# A minibinder on the sheet of a BrnT family toxin

The binder covered a patch of β-sheet and its flanking loops on a BrnT family toxin from Pseudomonadota, a surface where acidic side chains lay among aromatic ones. All structures and changes in binding described here came from computation, not measurement.

Target sequence: MLFEWDENKSISNRQKHRISFETAQFVFYDSNRIESYDGRDQLNEDRWTTVGLVDNNTLYVVYTVRGEDDIIRIISARKANAKEERAYRQAQF

Starting minibinder: MKVEIISSNKIKLEFDDGDFKLKILLEVPEDKIEEVKEKLKEFMKKVIEIVKGKGVHEKKRIIVEAIEELAEKYNIKIINFYLQPLQ

In silico complex, binder last:
Amino acid sequence: MLFEWDENKSISNRQKHRISFETAQFVFYDSNRIESYDGRDQLNEDRWTTVGLVDNNTLYVVYTVRGEDDIIRIISARKANAKEERAYRQAQF
Amino acid sequence: MKVEIISSNKIKLEFDDGDFKLKILLEVPEDKIEEVKEKLKEFMKKVIEIVKGKGVHEKKRIIVEAIEELAEKYNIKIINFYLQPLQ
């Protein structure tokens, strides 16, 4: 699984949310994560979200997929809110 | 694929295609619940055939869009919609 991102966005995301994209990429190794389709952006690129666990924190990560499904581009990352965290727990069955 | 009536007005769909899992909870009128269950089964079989051989994220997108279209057509409420990687 390959990852890419805009490094300036990773820096600003860490400043705003205290989460780097280097950390956020590990959400994609949580096999229990929940994925959702969020529609297409203004560049007609499919946008996805995922809620998953990294280092005892449940994260909410926005991403796109490129390179014939081989490359995940991380757009933003934050801690999941209570509703998102409940959805993550409930989806485990 | 499992499609199960779990109450007088709720249907649960579970699907596992080898690349990911899908779990959906739908709210359906009581007088239509058996009809919707059978239509959902037939519809999902067709969608599964359409997505064969496509990339994993393309399959997910097509399935999500198809279910949202079905729900709008029949005025069905989607209560929960989960996609998960297969493990």

Initially the binder's second helix, including H57, K60, R61 and V64, lay across the target's E35, Y37, D46 and W48, starting beside the target's D69 loop. The binder's fourth strand ran along the target's I34 and E35. Mutations below always refer to the binder.

## The acidic loop and the sheet face

In the first step, grafting G55→R and F81→Q onto the starting design greatly improved its predicted grip. G55, just before the helix, had only grazed the target's D69, whereas arginine reached the target's E68 and formed a salt bridge. Q81, on the fourth strand, merely brushed the target's S36. The charge pair seemed the likelier cause, though the mutations were not separated. Both were kept.

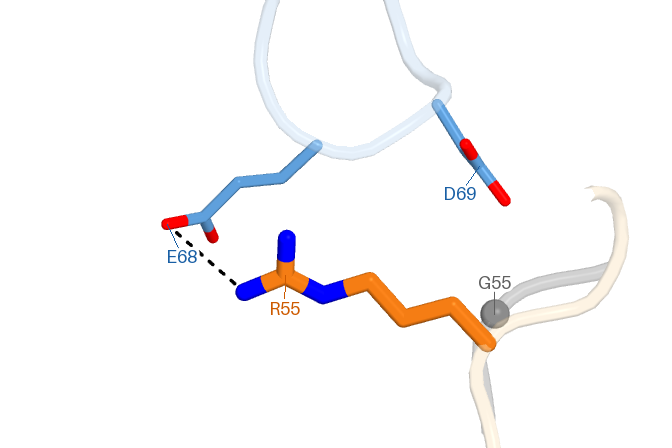
G55→R beside the target's E68 and D69, with the old side chain gray, the new one orange and target residues blue, as in all close-ups. These views use one predicted model apiece and draw its polar contacts as dashes; some don't hold up in repeat predictions, and the text doesn't count them.

With H57→Y and Y82→F, the modelled interaction was reinforced. Tyrosine retained histidine's packing on the target's W48, V65 and D69, and traded a hydrogen bond to D69 for bonds to the target's E35 and Y63, plausibly thanks to its longer reach. F82 lay against the target's I34 and A91 as before. Both mutations were carried forward.

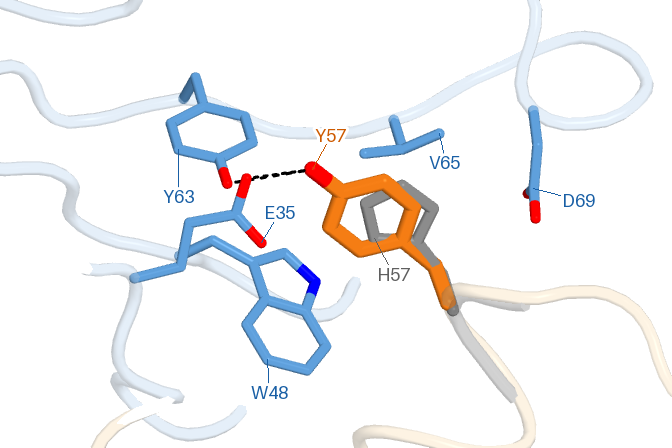
H57→Y among the target's E35, W48, Y63, V65 and D69.

## The strand edge and its supports

Per the model, V64→S with Q84→P lowered affinity, so the pair was dropped. Serine still met the target's Y37, though with less nonpolar surface to offer. Proline, just past the fourth strand, gave up glutamine's packing on the target's I34, and the binder's L83 lost its backbone hydrogen bond to the target's E35. Proline's rigidity may have disturbed that pairing.

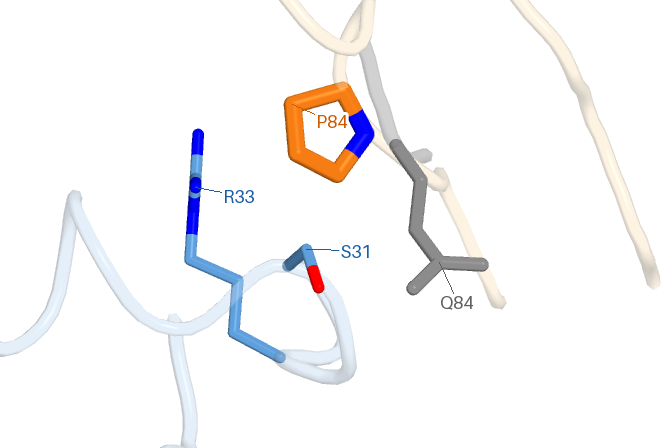
Q84→P near the target's S31 and R33, with the old binder laid onto the new pose.

Introduced together, L22→A, I33→A and N80→V improved predicted affinity. None of these positions, on the third strand, first helix and fourth strand respectively, had touched the target steadily, and V80 only skimmed its E35 and S36. The effect may have been indirect, because the binder shifted: its K23 came against the target's F93, and F82 now paired with the backbone of the target's E35. This became the best design so far.

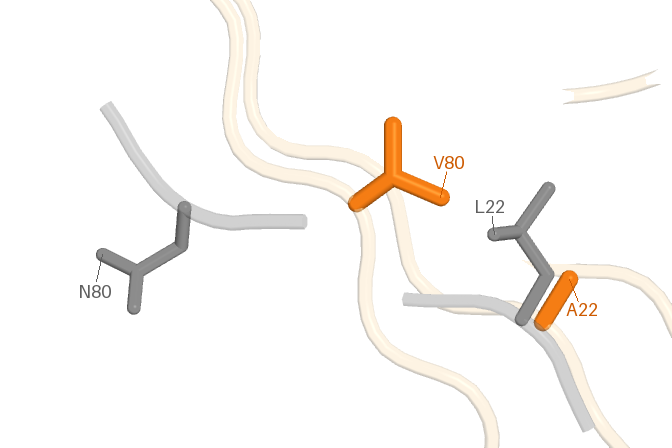
N80→V and L22→A, with the old binder laid onto the new pose and no target residue close enough to draw.

Grafting I24→A, N75→G and L83→A onto that design loosened its predicted grip, and they were discarded. L83 had rested on the target's I34, which alanine hardly reached, suggesting that bulk mattered there. A24, on the third strand, just brushed the target's F93, and loop position 75 stayed clear of the interface.

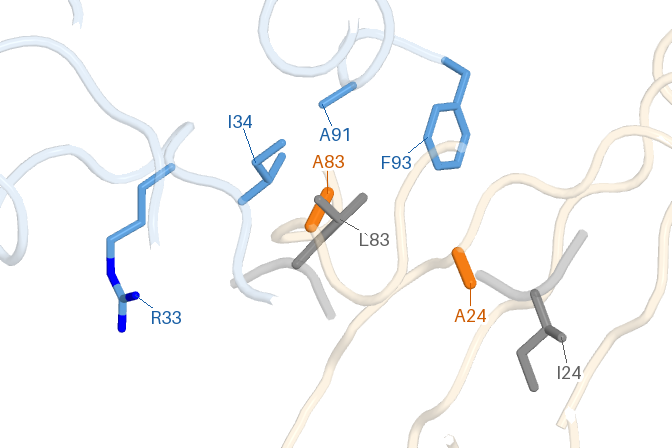
L83→A and I24→A near the target's R33, I34, A91 and F93.

## The helix over E35 and W48

With K21→R and K60→M, the computed interaction was severely undermined. K60 had laid its chain on the target's W48 while its charged tip paired with the target's E35. Methionine preserved the W48 contact but could not form the salt bridge. R21, on the third strand, newly reached the target's F93, and the pose shifted. Neither mutation was kept.

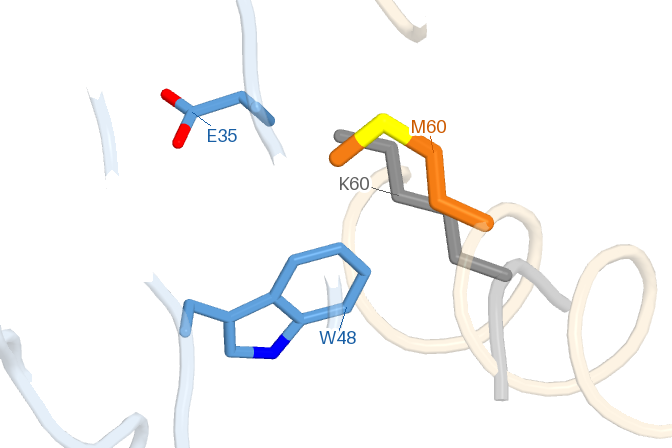
K60→M beside the target's E35 and W48.

The model had K23→G, Y57→Q and K60→M lowering affinity sharply, and they were set aside. No reliable pose emerged, so new contacts could not be read. The replaced side chains had covered the target's F93, W48 and E35, and losing them together may have left too little anchorage.

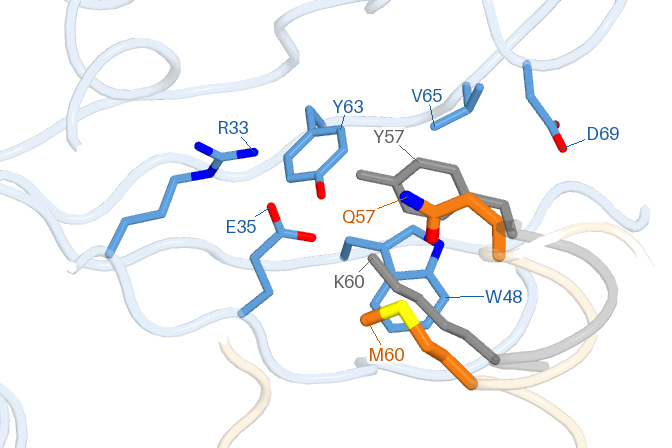
Y57→Q and K60→M with the target's E35, W48, Y63, V65 and D69.

Introduced without the change at 57, K23→G and K60→M still badly compromised predicted affinity and were dropped. Glycine scarcely met the target's F93. The salt bridge to the target's E35 vanished, as did the hydrogen bond from the binder's Y57 to that same carboxylate.

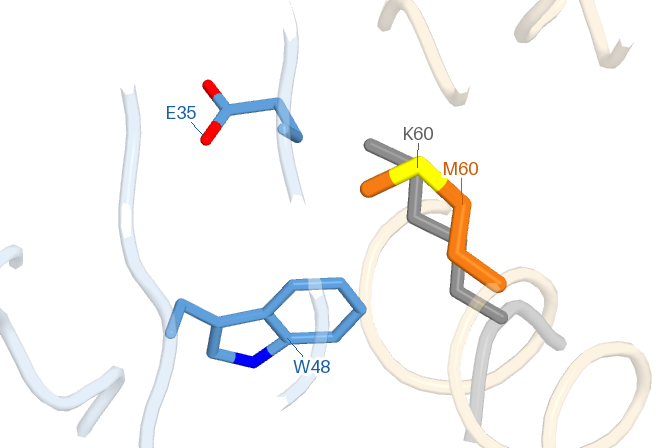
K60→M against the target's E35 and W48.

Grafting K60→M and V64→S onto the best design so far greatly loosened its modelled grip, and neither stayed. In a shifted pose, serine still touched the target's Y37 and methionine lay on both its E35 and W48, suggesting that packing could not replace charge. The binder's E65 also lost its salt bridge to the target's R40.

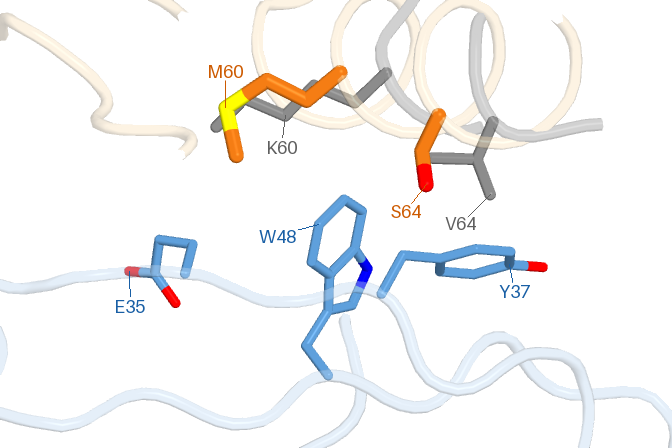
K60→M and V64→S with the target's E35, Y37 and W48.

With K60→M and Q84→P, the predicted interaction was heavily undermined, and the pair was discarded. The salt bridge to the target's E35 went again, and proline gave up glutamine's packing on the target's S31 and R33 for glancing contacts. The binder moved, separating its R55 from its charge partner, the target's E68.

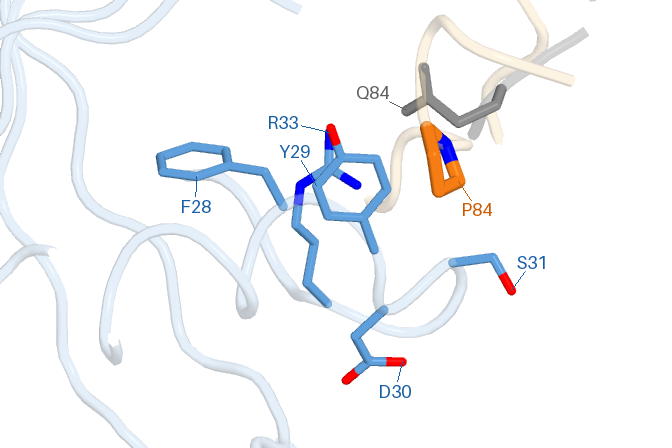
Q84→P near the target's F28, S31 and R33, with the old binder laid onto the new pose.

## Around the start of the helix

Per the model, E14→D with R55→Q lowered affinity, so neither was retained. Position 14, on the second strand, made no lasting target contact either way. Glutamine still lay against the target's E68 but lost the salt bridge and the packing on D69, consistent with this loop preferring a positive partner.

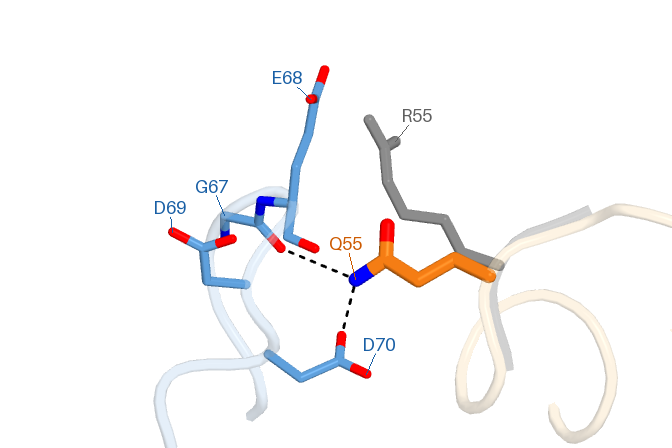
R55→Q beside the target's E68, D69 and D70.

Introduced together, V56→K and K60→M left predicted affinity much reduced and were dropped. Position 56 still bonded to the target's D69 through its backbone, and the lysine added no salt bridge. The target's E35 lost its polar bonds to binder positions 57 and 60. K60→M was never tested alone, but its recurrence in large losses implicated it.

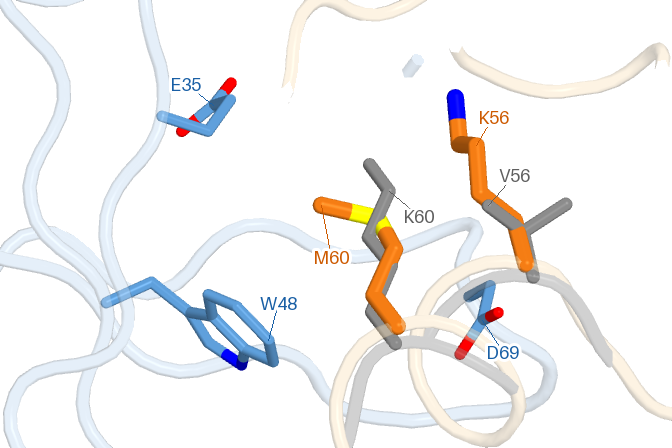
K60→M and V56→K with the target's E35, W48 and D69.

Grafting on R55→T, R61→Q and L83→E greatly loosened the predicted grip, and none was kept. Threonine exchanged the salt bridge with the target's E68 for a hydrogen bond to its D70. Q61, in the helix, likewise held the target's D46 by a hydrogen bond instead of a charge pair, and left W48. E83 abandoned the target's nonpolar I34. Any of these could have contributed.

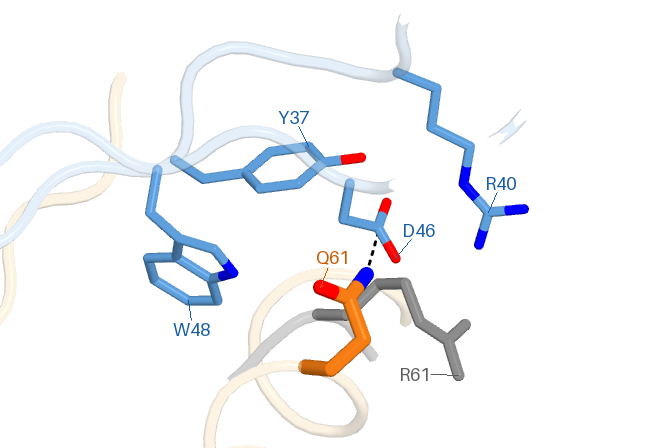
R61→Q among the target's Y37, R40, D46 and W48.

With R55→Y and Q84→E, the computed interaction was strongly undermined, and both were set aside. Tyrosine spread over the target's acidic loop and bonded to the E68 backbone, but offered no charge, and the binder's backbone bonds moved from D69 to D70. E84 gained a salt bridge with the target's R33, apparently too little to compensate.

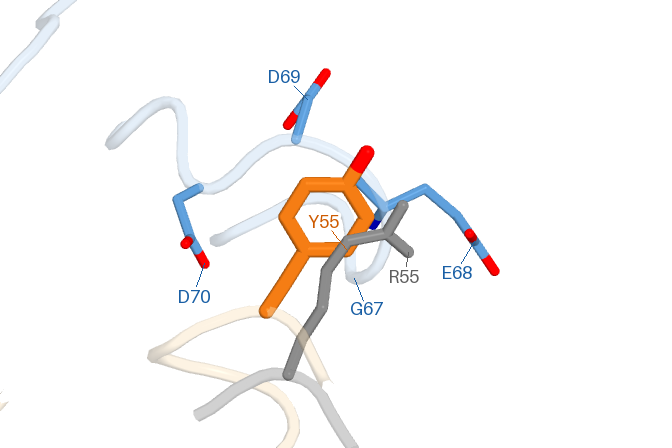
R55→Y against the target's E68, D69 and D70.

## The fourth strand and its helical neighbours

The model had Q81→W with L83→D lowering affinity sharply, so they were discarded. Tryptophan rested on the target's I34 as glutamine had, while aspartate nearly lost touch with it. Like alanine and glutamate before it, aspartate seemed a poor substitute for leucine against a hydrocarbon side chain.

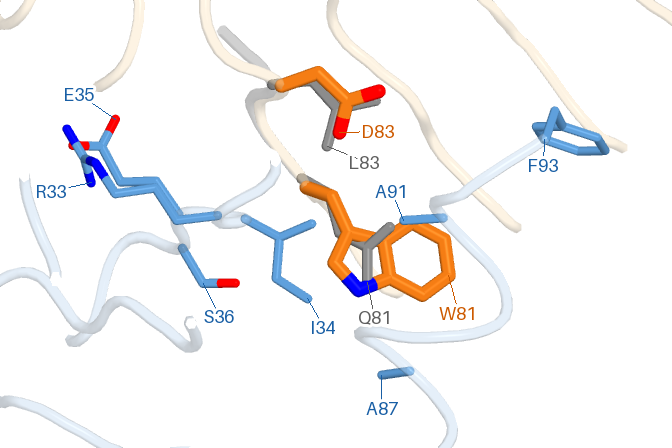
Q81→W and L83→D near the target's R33, I34, A91 and F93.

Introduced together, K60→R and F82→Y badly compromised predicted affinity and were dropped. Arginine preserved the salt bridge to the target's E35 and the contact with W48, so lost charge was not the explanation. Y82 left W48 for the target's I34 and A87, and backbone pairing with E35 passed to the binder's L83. That slip may have been costly, though arginine's bulkier tip could not be excluded.

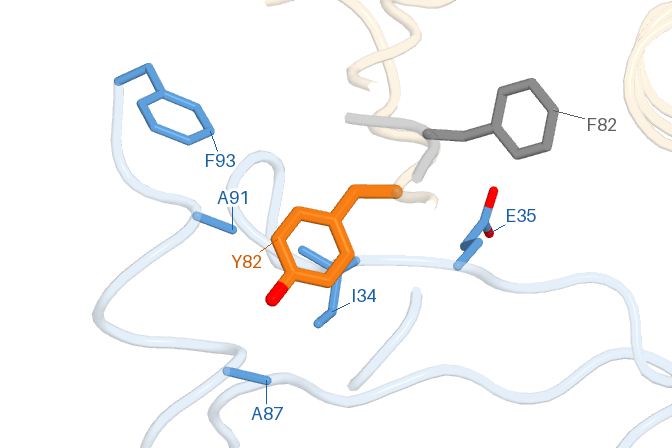
F82→Y near the target's I34, E35 and A87, with the old binder laid onto the new pose.

Grafting on K2→E and Y57→F greatly loosened the modelled grip, and neither was kept. Position 2, on the first strand, had no stable target contact. Phenylalanine retained most of tyrosine's packing but lacked the hydroxyl that bonded to the target's E35, and the strand pairing slipped again. That hydroxyl seemed the likelier loss.

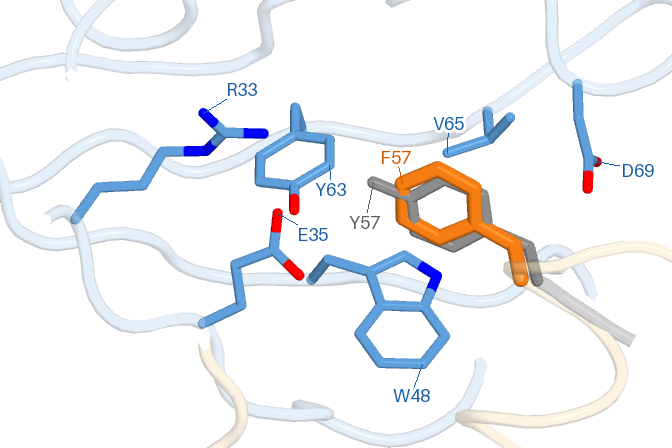
Y57→F among the target's E35, W48, Y63, V65 and D69.

## What this surface asks of a binder

The best design overall came from the fourth step and carried L22→A, I33→A, G55→R, H57→Y, N80→V, F81→Q and Y82→F. It was predicted to bind far better than the start, with a confidently modelled interface.

Final sequence: MKVEIISSNKIKLEFDDGDFKAKILLEVPEDKAEEVKEKLKEFMKKVIEIVKGKRVYEKKRIIVEAIEELAEKYNIKIIVQFLQPLQ

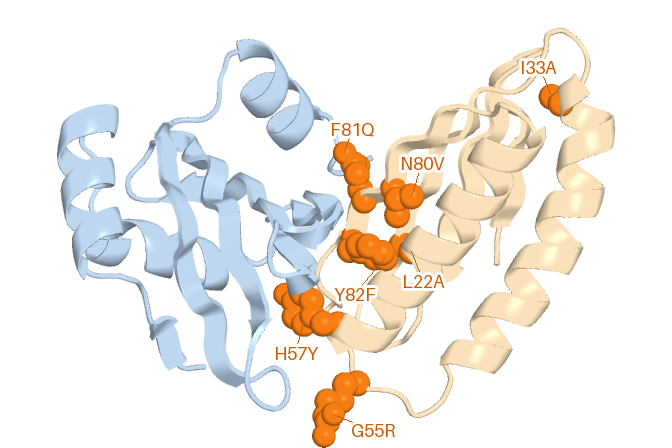
The final complex, with the target pale blue, the binder pale orange and side chains that differ from the start as orange spheres.

Since mutations came in groups, individual preferences remained inferences. The predictions favored a binder that surrounded the target's E35 with lysine at 60, a tyrosine hydroxyl at 57 and backbone pairing from phenylalanine at 82, while all these side chains also packed on the target's W48. They favored arginines at 55 and 61, facing the target's E68 and D46, and nonpolar side chains at 64 and 83, valine on the target's Y37 and leucine on its I34. They weighed against neutral replacements at 55, 60 or 61, removing the hydroxyl at 57, small or acidic residues at 83, and proline at 84.